Designing a nanobody against a TubC N-terminal docking domain-containing protein

The target, from an unclassified Autographiviridae virus: MITQKDLFARVQALGLTIRKTEGGDYRIAYPFPPGGPLPMRHALKIKERIEAMAAYTDDRDDAYGTAIHMSKPAAVAAAHKALLAAG

The starting nanobody, 116 residues long: EVKLVESGGGLVQPGGSLRLSCAASGSDFRFRSMGWYRQTPGKQRDLVADIIPALFTNYGDSVKGRFTISRDNTKNTVYLQMNSLKPEDTAVYYCYGERGRSPAYWGQGTQVTVSS

The site spans the target's Thr21 to Asp25, Glu51 to Asp59, and a helix carrying Asp62, His69 and Met70. It mixes acidic side chains with tyrosine and methionine, and all three of the nanobody's CDR loops face it. Residues are numbered sequentially along each chain, not by an antibody scheme. All structures and binding outcomes here come from computation, not from experiment.

Each candidate mutates the nanobody and is compared with the working design, the best one so far.

1. Arg101 in CDR3 lies against the target's Asp58 and Asp59, and its backbone hydrogen-bonds to Asp58. What does R101Y do? Predicted binding is reduced. Tyrosine keeps the backbone bond and the contact with Asp59 but no longer packs against Asp58. A positive side chain probably suits these two aspartates better than a neutral ring.

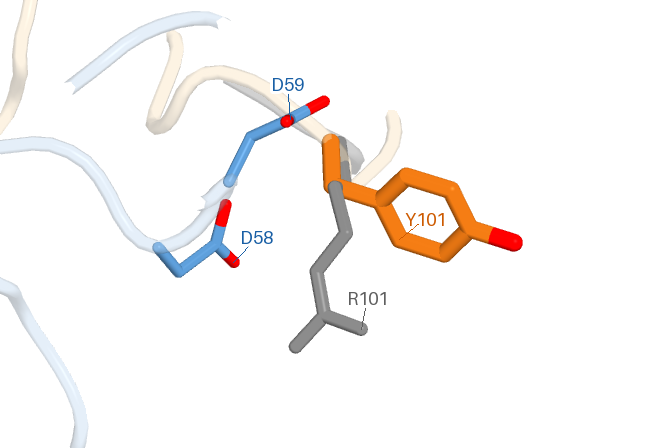
R101Y beside the target's Asp58 and Asp59, with the old side chain gray, the new one orange and target residues blue. Each close-up shows one of several predicted models, with close polar atoms joined by dashes; the description keeps to bonds found in a majority of the models.

2. Phe29 in CDR1 grazes the target's Gly23 and Asp25, while Pro53 in CDR2 rests on its Met53. How does F29S/P53W fare? It is a far poorer predicted binder, with no reliable placement on the target. Tryptophan may be too bulky, or serine may support CDR1 poorly; the pair cannot tell us which.

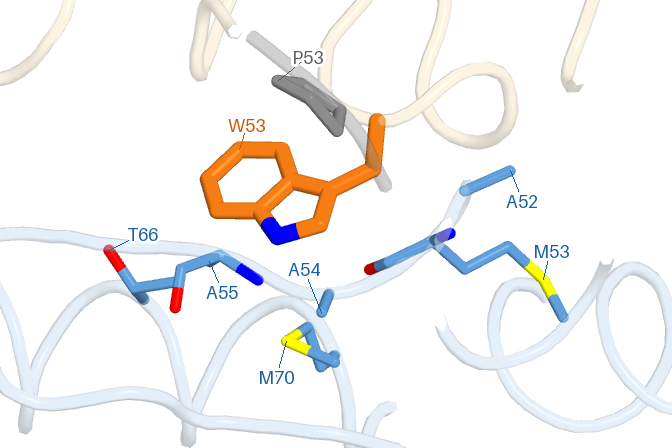
P53W among the target's Ala52 to Ala55, Thr66 and Met70.

3. Arg30 in CDR1 forms a salt bridge with the target's Glu51, hydrogen-bonds to and packs against Tyr56, and bonds through its backbone to Asp25. What follows from R30G? Predicted affinity decreases sharply, and the complex becomes uncertain. Glycine cannot replace those side-chain contacts and may also loosen the loop.

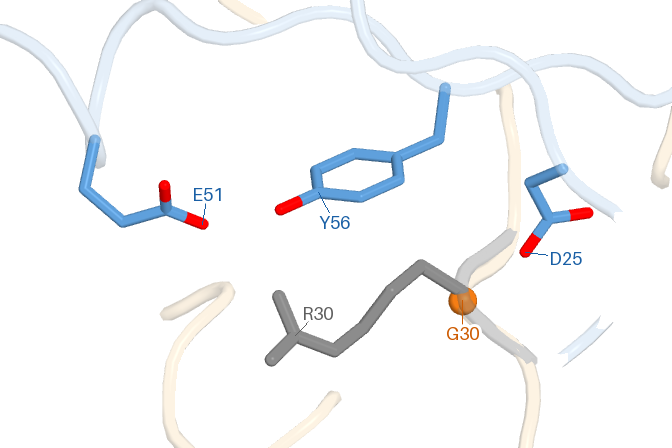
R30G overlaid on the earlier pose, with the target's Asp25, Glu51 and Tyr56.

4. Arg99 in CDR3 makes salt bridges to the target's Asp25 and Asp58 and hydrogen-bonds to the Gly23 backbone. It also packs against Asp58 and pairs with it backbone to backbone. What is the effect of R99P? The candidate is far inferior by the score and has no dependable pose. Proline lacks both the positive charge and a backbone NH, so it probably dismantles much of this network.

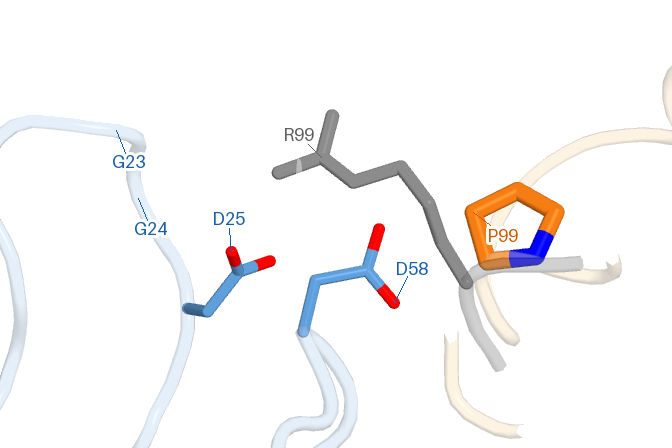
R99P overlaid on the earlier pose, with the target's Gly23 to Asp25 and Asp58.

5. Asp28 in CDR1 only brushes the target's Gly23. What happens with D28K? Predicted affinity increases, and this becomes the working design. Lysine makes just as little contact, though the neighboring Phe29 now settles against Gly23. The likely benefit is the removal of a negative charge near the target's Glu22 and Asp25.

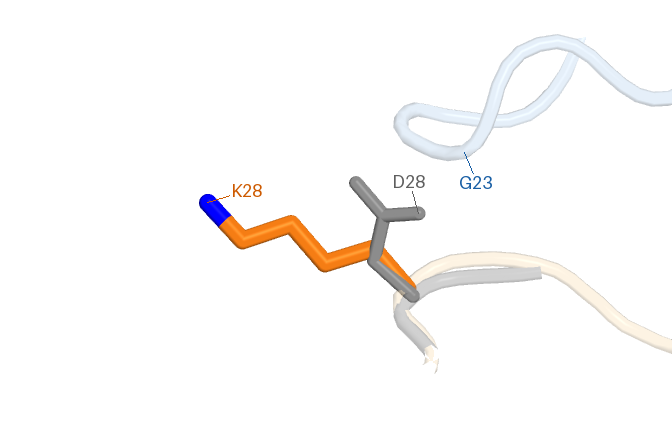
D28K next to the target's Gly23.

6. Pro53 sits against the target's Met53, and Arg99 links its Gly23, Asp25 and Asp58. Where does P53L/R99Y leave the design? It is predicted to bind much more weakly, and no trustworthy arrangement emerges. Tyrosine cannot form the two salt bridges, which could be explanation enough, but the loss of proline may contribute.

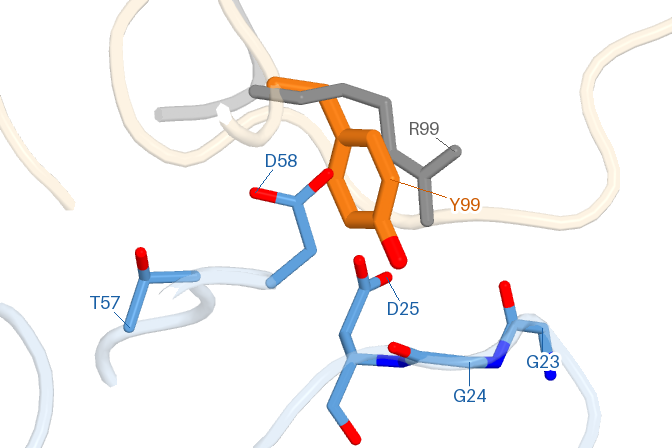
R99Y overlaid on the earlier pose, with the target's Gly23 to Asp25, Thr57 and Asp58.

7. Lys28 skims the target's Gly23, and Phe29 packs against it. How does K28N/F29L compare? It is a better predicted binder, and both mutations are carried forward. Asn28 lightly touches Glu22, Gly23 and Asp25, while Leu29 keeps the Gly23 contact. Elsewhere, Arg30 gains packing on the target's Asp25, Arg32 a backbone pairing with Tyr56, and Arg99 a backbone bond to Thr57, although the nanobody's Ala54 leaves Met70. The smaller pair may let the loops seat more closely. Neither mutation can be credited alone, but position 28 evidently need not be positive.

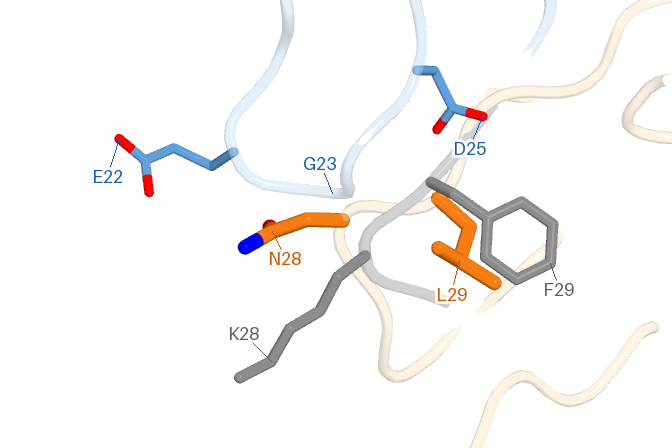
K28N/F29L beside the target's Glu22, Gly23 and Asp25.

8. Phe31 in CDR1 has only marginal contact with the target's Tyr56, while Arg101 lies on Asp58 and Asp59. What comes of F31Y/R101Y? Predicted binding is greatly reduced, with no credible pose. R101Y alone cost less in an earlier background, so the added hydroxyl at position 31 may be a further burden.

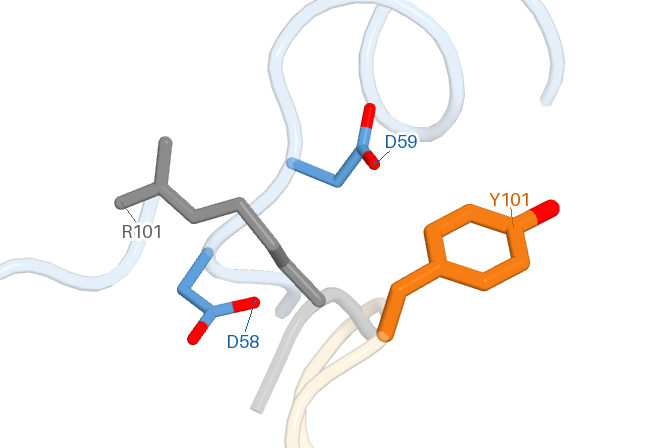
R101Y overlaid on the earlier pose, with the target's Asp58 and Asp59.

9. Arg32 in CDR1 packs against the target's Asp62, forms a salt bridge with it, and pairs with the Tyr56 backbone. What does R32L do? By the score it is much inferior, and the nanobody's position becomes uncertain. Leucine presumably leaves Asp62 facing a hydrophobic group in place of a counter-charge.

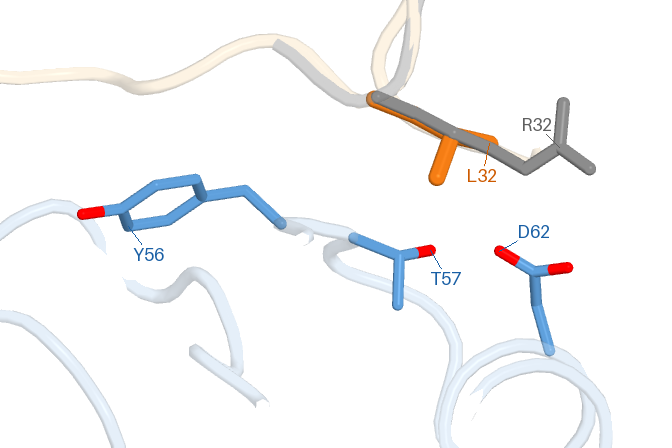
R32L overlaid on the earlier pose, with the target's Tyr56, Thr57 and Asp62.

10. Arg99 now bonds to the target's Thr57 as well as Gly23, Asp25 and Asp58. How does R99L fare? Predicted affinity decreases steeply, and no convincing complex forms. Unlike proline, leucine retains a backbone NH, so the result points to the arginine side chain itself. Its charge and reach are missing from the proline, tyrosine and leucine variants alike.

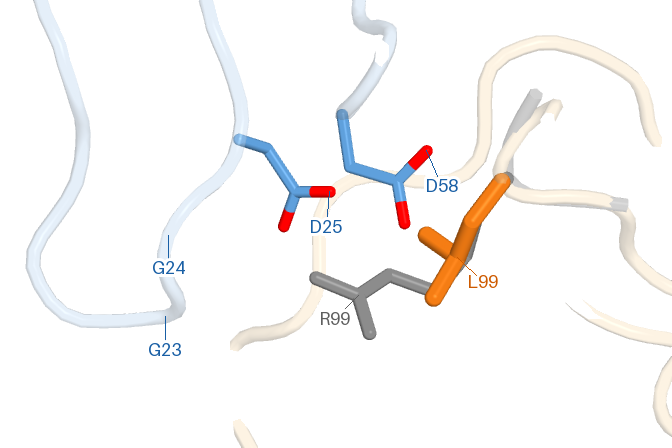
R99L overlaid on the earlier pose, with the target's Gly23 to Asp25 and Asp58.

11. Gly100 in CDR3 lies just within reach of the target's Thr57, Asp58 and Asp59. What is the result of G100D? The candidate is a much poorer predicted binder and cannot be placed reliably. Aspartate brings negative charge to an acidic patch and a side chain to a spot that had none, so repulsion and crowding are both plausible.

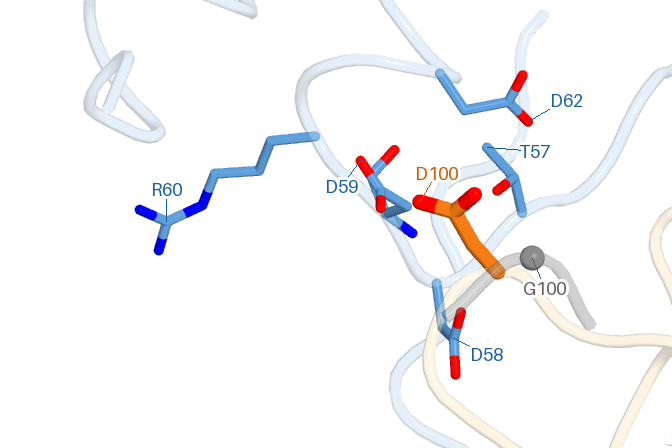
G100D overlaid on the earlier pose, with the target's Thr57 to Arg60 and Asp62.

12. Leu29 rests on the target's Gly23, and Ser102 in CDR3 hydrogen-bonds to Asp58. What happens with L29P/S102I? Predicted binding is heavily reduced, and the pose is left in doubt. Proline may distort CDR1, while isoleucine has no hydroxyl to offer Asp58. Either could be responsible.

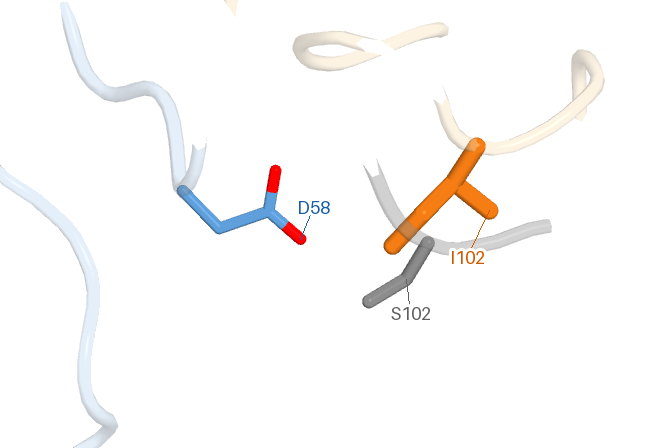
S102I near the target's Asp58.

13. Asn28 grazes the target's Glu22, Gly23 and Asp25, while Arg101 packs against Asp58 and Asp59. How does N28D/R101G compare? It is predicted to bind more weakly. Asp28 puts a like charge near Glu22, and Gly101 keeps the backbone bond to Asp58 but loses the packing. Both mutations make the nanobody more negative, which probably suits this site poorly.

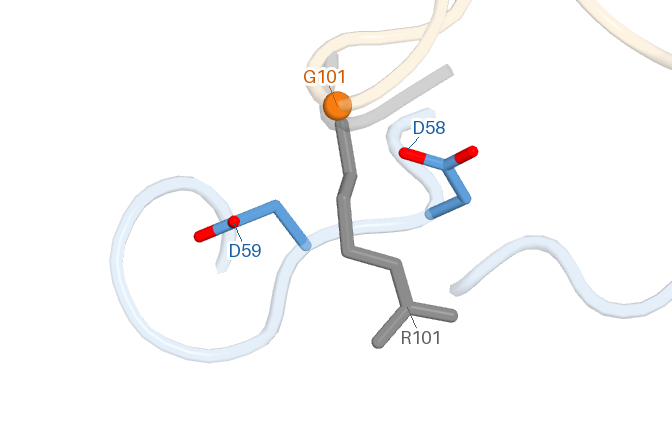
R101G beside the target's Asp58 and Asp59.

14. Ala54 in CDR2 touches the target's Met53, and Ser102 bonds to Asp58. What follows from A54L/S102T? The candidate is superior by the score and becomes the working design. Leu54 packs against His69 and Met70 instead of Met53, Thr102 preserves the Asp58 bond, and Asn28 now packs on Glu22. In exchange, Arg32 loses its pairing with the target's Tyr56, Pro53 its contact with Met53, and Leu55 its contact with Thr66. Leucine's longer hydrophobic reach is a plausible source of the gain, though threonine's share is not isolated.

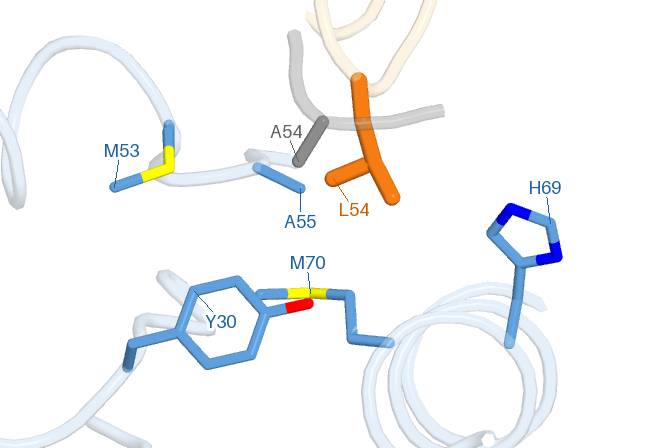
A54L among the target's Tyr30, Met53, Ala55, His69 and Met70.

15. Phe31 makes only glancing contact with the target's Tyr56. What does F31L do? Predicted affinity decreases greatly, and no dependable pose remains. Contacts with the target do not explain this. Phenylalanine may instead brace CDR1 between Arg30 and Arg32, a role that would also fit the result of the candidate containing F31Y.

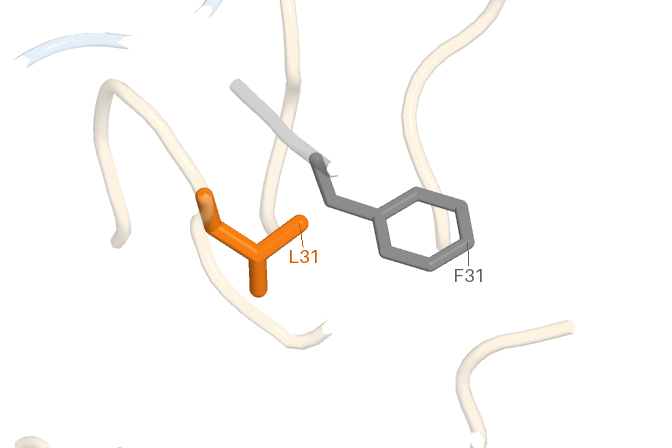
F31L, with no target residue close enough to be drawn.

16. Asn28 packs against the target's Glu22, and Leu29 against Gly23. What is the effect of N28D/L29F, which restores both starting residues? It is a far poorer predicted binder. Asp28 loses Glu22 and only brushes Gly23, while Phe29 keeps its Gly23 contact. Arg30 stops packing on the target's Asp25 and gains a bond to the Glu51 backbone, and the framework's Asn73 trades its Glu51 contacts for packing on Ala52. Renewed repulsion and a bulkier neighbor may together shift the loop.

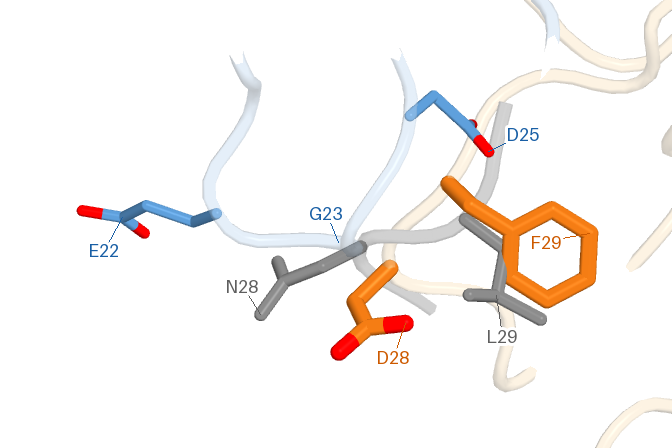
N28D/L29F beside the target's Glu22, Gly23 and Asp25.

17. Asn28 lies on the target's Glu22, and Arg32 forms a salt bridge with Asp62. How does N28Q/R32A fare? It is predicted to bind far more weakly, with no reliable placement. Losing the salt bridge is the likelier cause, given the result for R32L, but glutamine's effect cannot be separated.

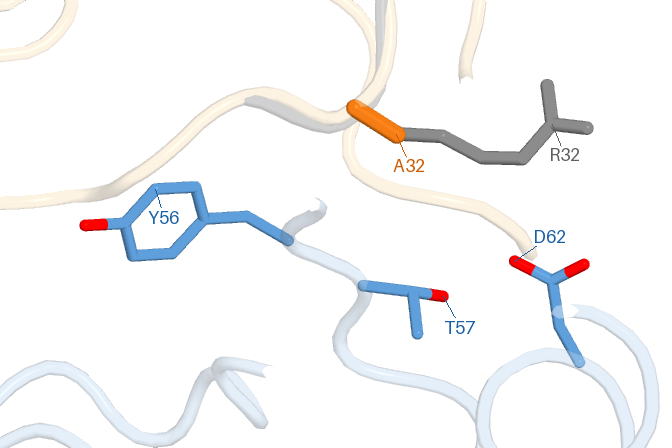
R32A overlaid on the earlier pose, with the target's Tyr56, Thr57 and Asp62.

The best design overall is candidate 14, which differs from the start by D28N/F29L/A54L/S102T. It is a far better predicted binder than the starting nanobody, and its interface is modelled with confidence.

Its sequence: EVKLVESGGGLVQPGGSLRLSCAASGSNLRFRSMGWYRQTPGKQRDLVADIIPLLFTNYGDSVKGRFTISRDNTKNTVYLQMNSLKPEDTAVYYCYGERGRTPAYWGQGTQVTVSS

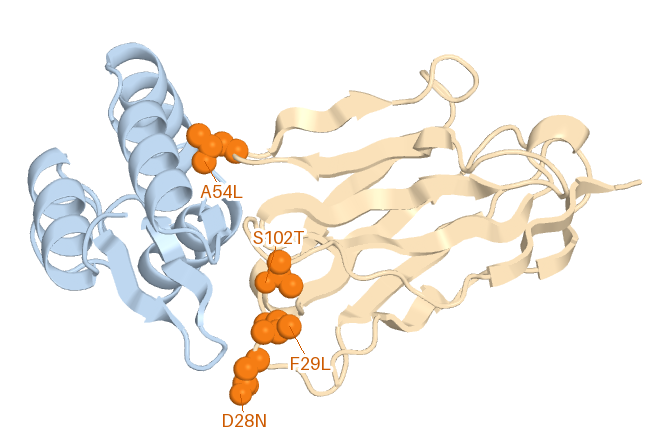
The whole final complex, with the target pale blue, the nanobody pale orange and side chains that differ from the start as orange spheres.

The predictions favor a binder that meets this target's aspartates with arginines. Arg99 bridges the target's Asp25 and Asp58, Arg32 pairs with Asp62, and Arg30 lies against Asp25 and Tyr56. Every candidate that replaces one of these three is a far poorer predicted binder. Arg101, against the target's Asp59, is also preferred, though replacing it can cost less.

Around this core, the predictions favor a neutral, polar Asn28 against the target's Glu22, Leu29 against Gly23, a hydrophobic Leu54 reaching His69 and Met70, and a hydroxyl at position 102 for Asp58. These preferences rest largely on paired mutations, so they are less certain individually. The framework's Asn73 bonds to the target's Glu51 backbone but is never varied.

The predictions argue against aspartate at nanobody positions 28 and 100, and against replacing Phe31, however little it touches the target. Proline at 29 and large side chains at 53 also merit caution, though they appear only alongside other mutations.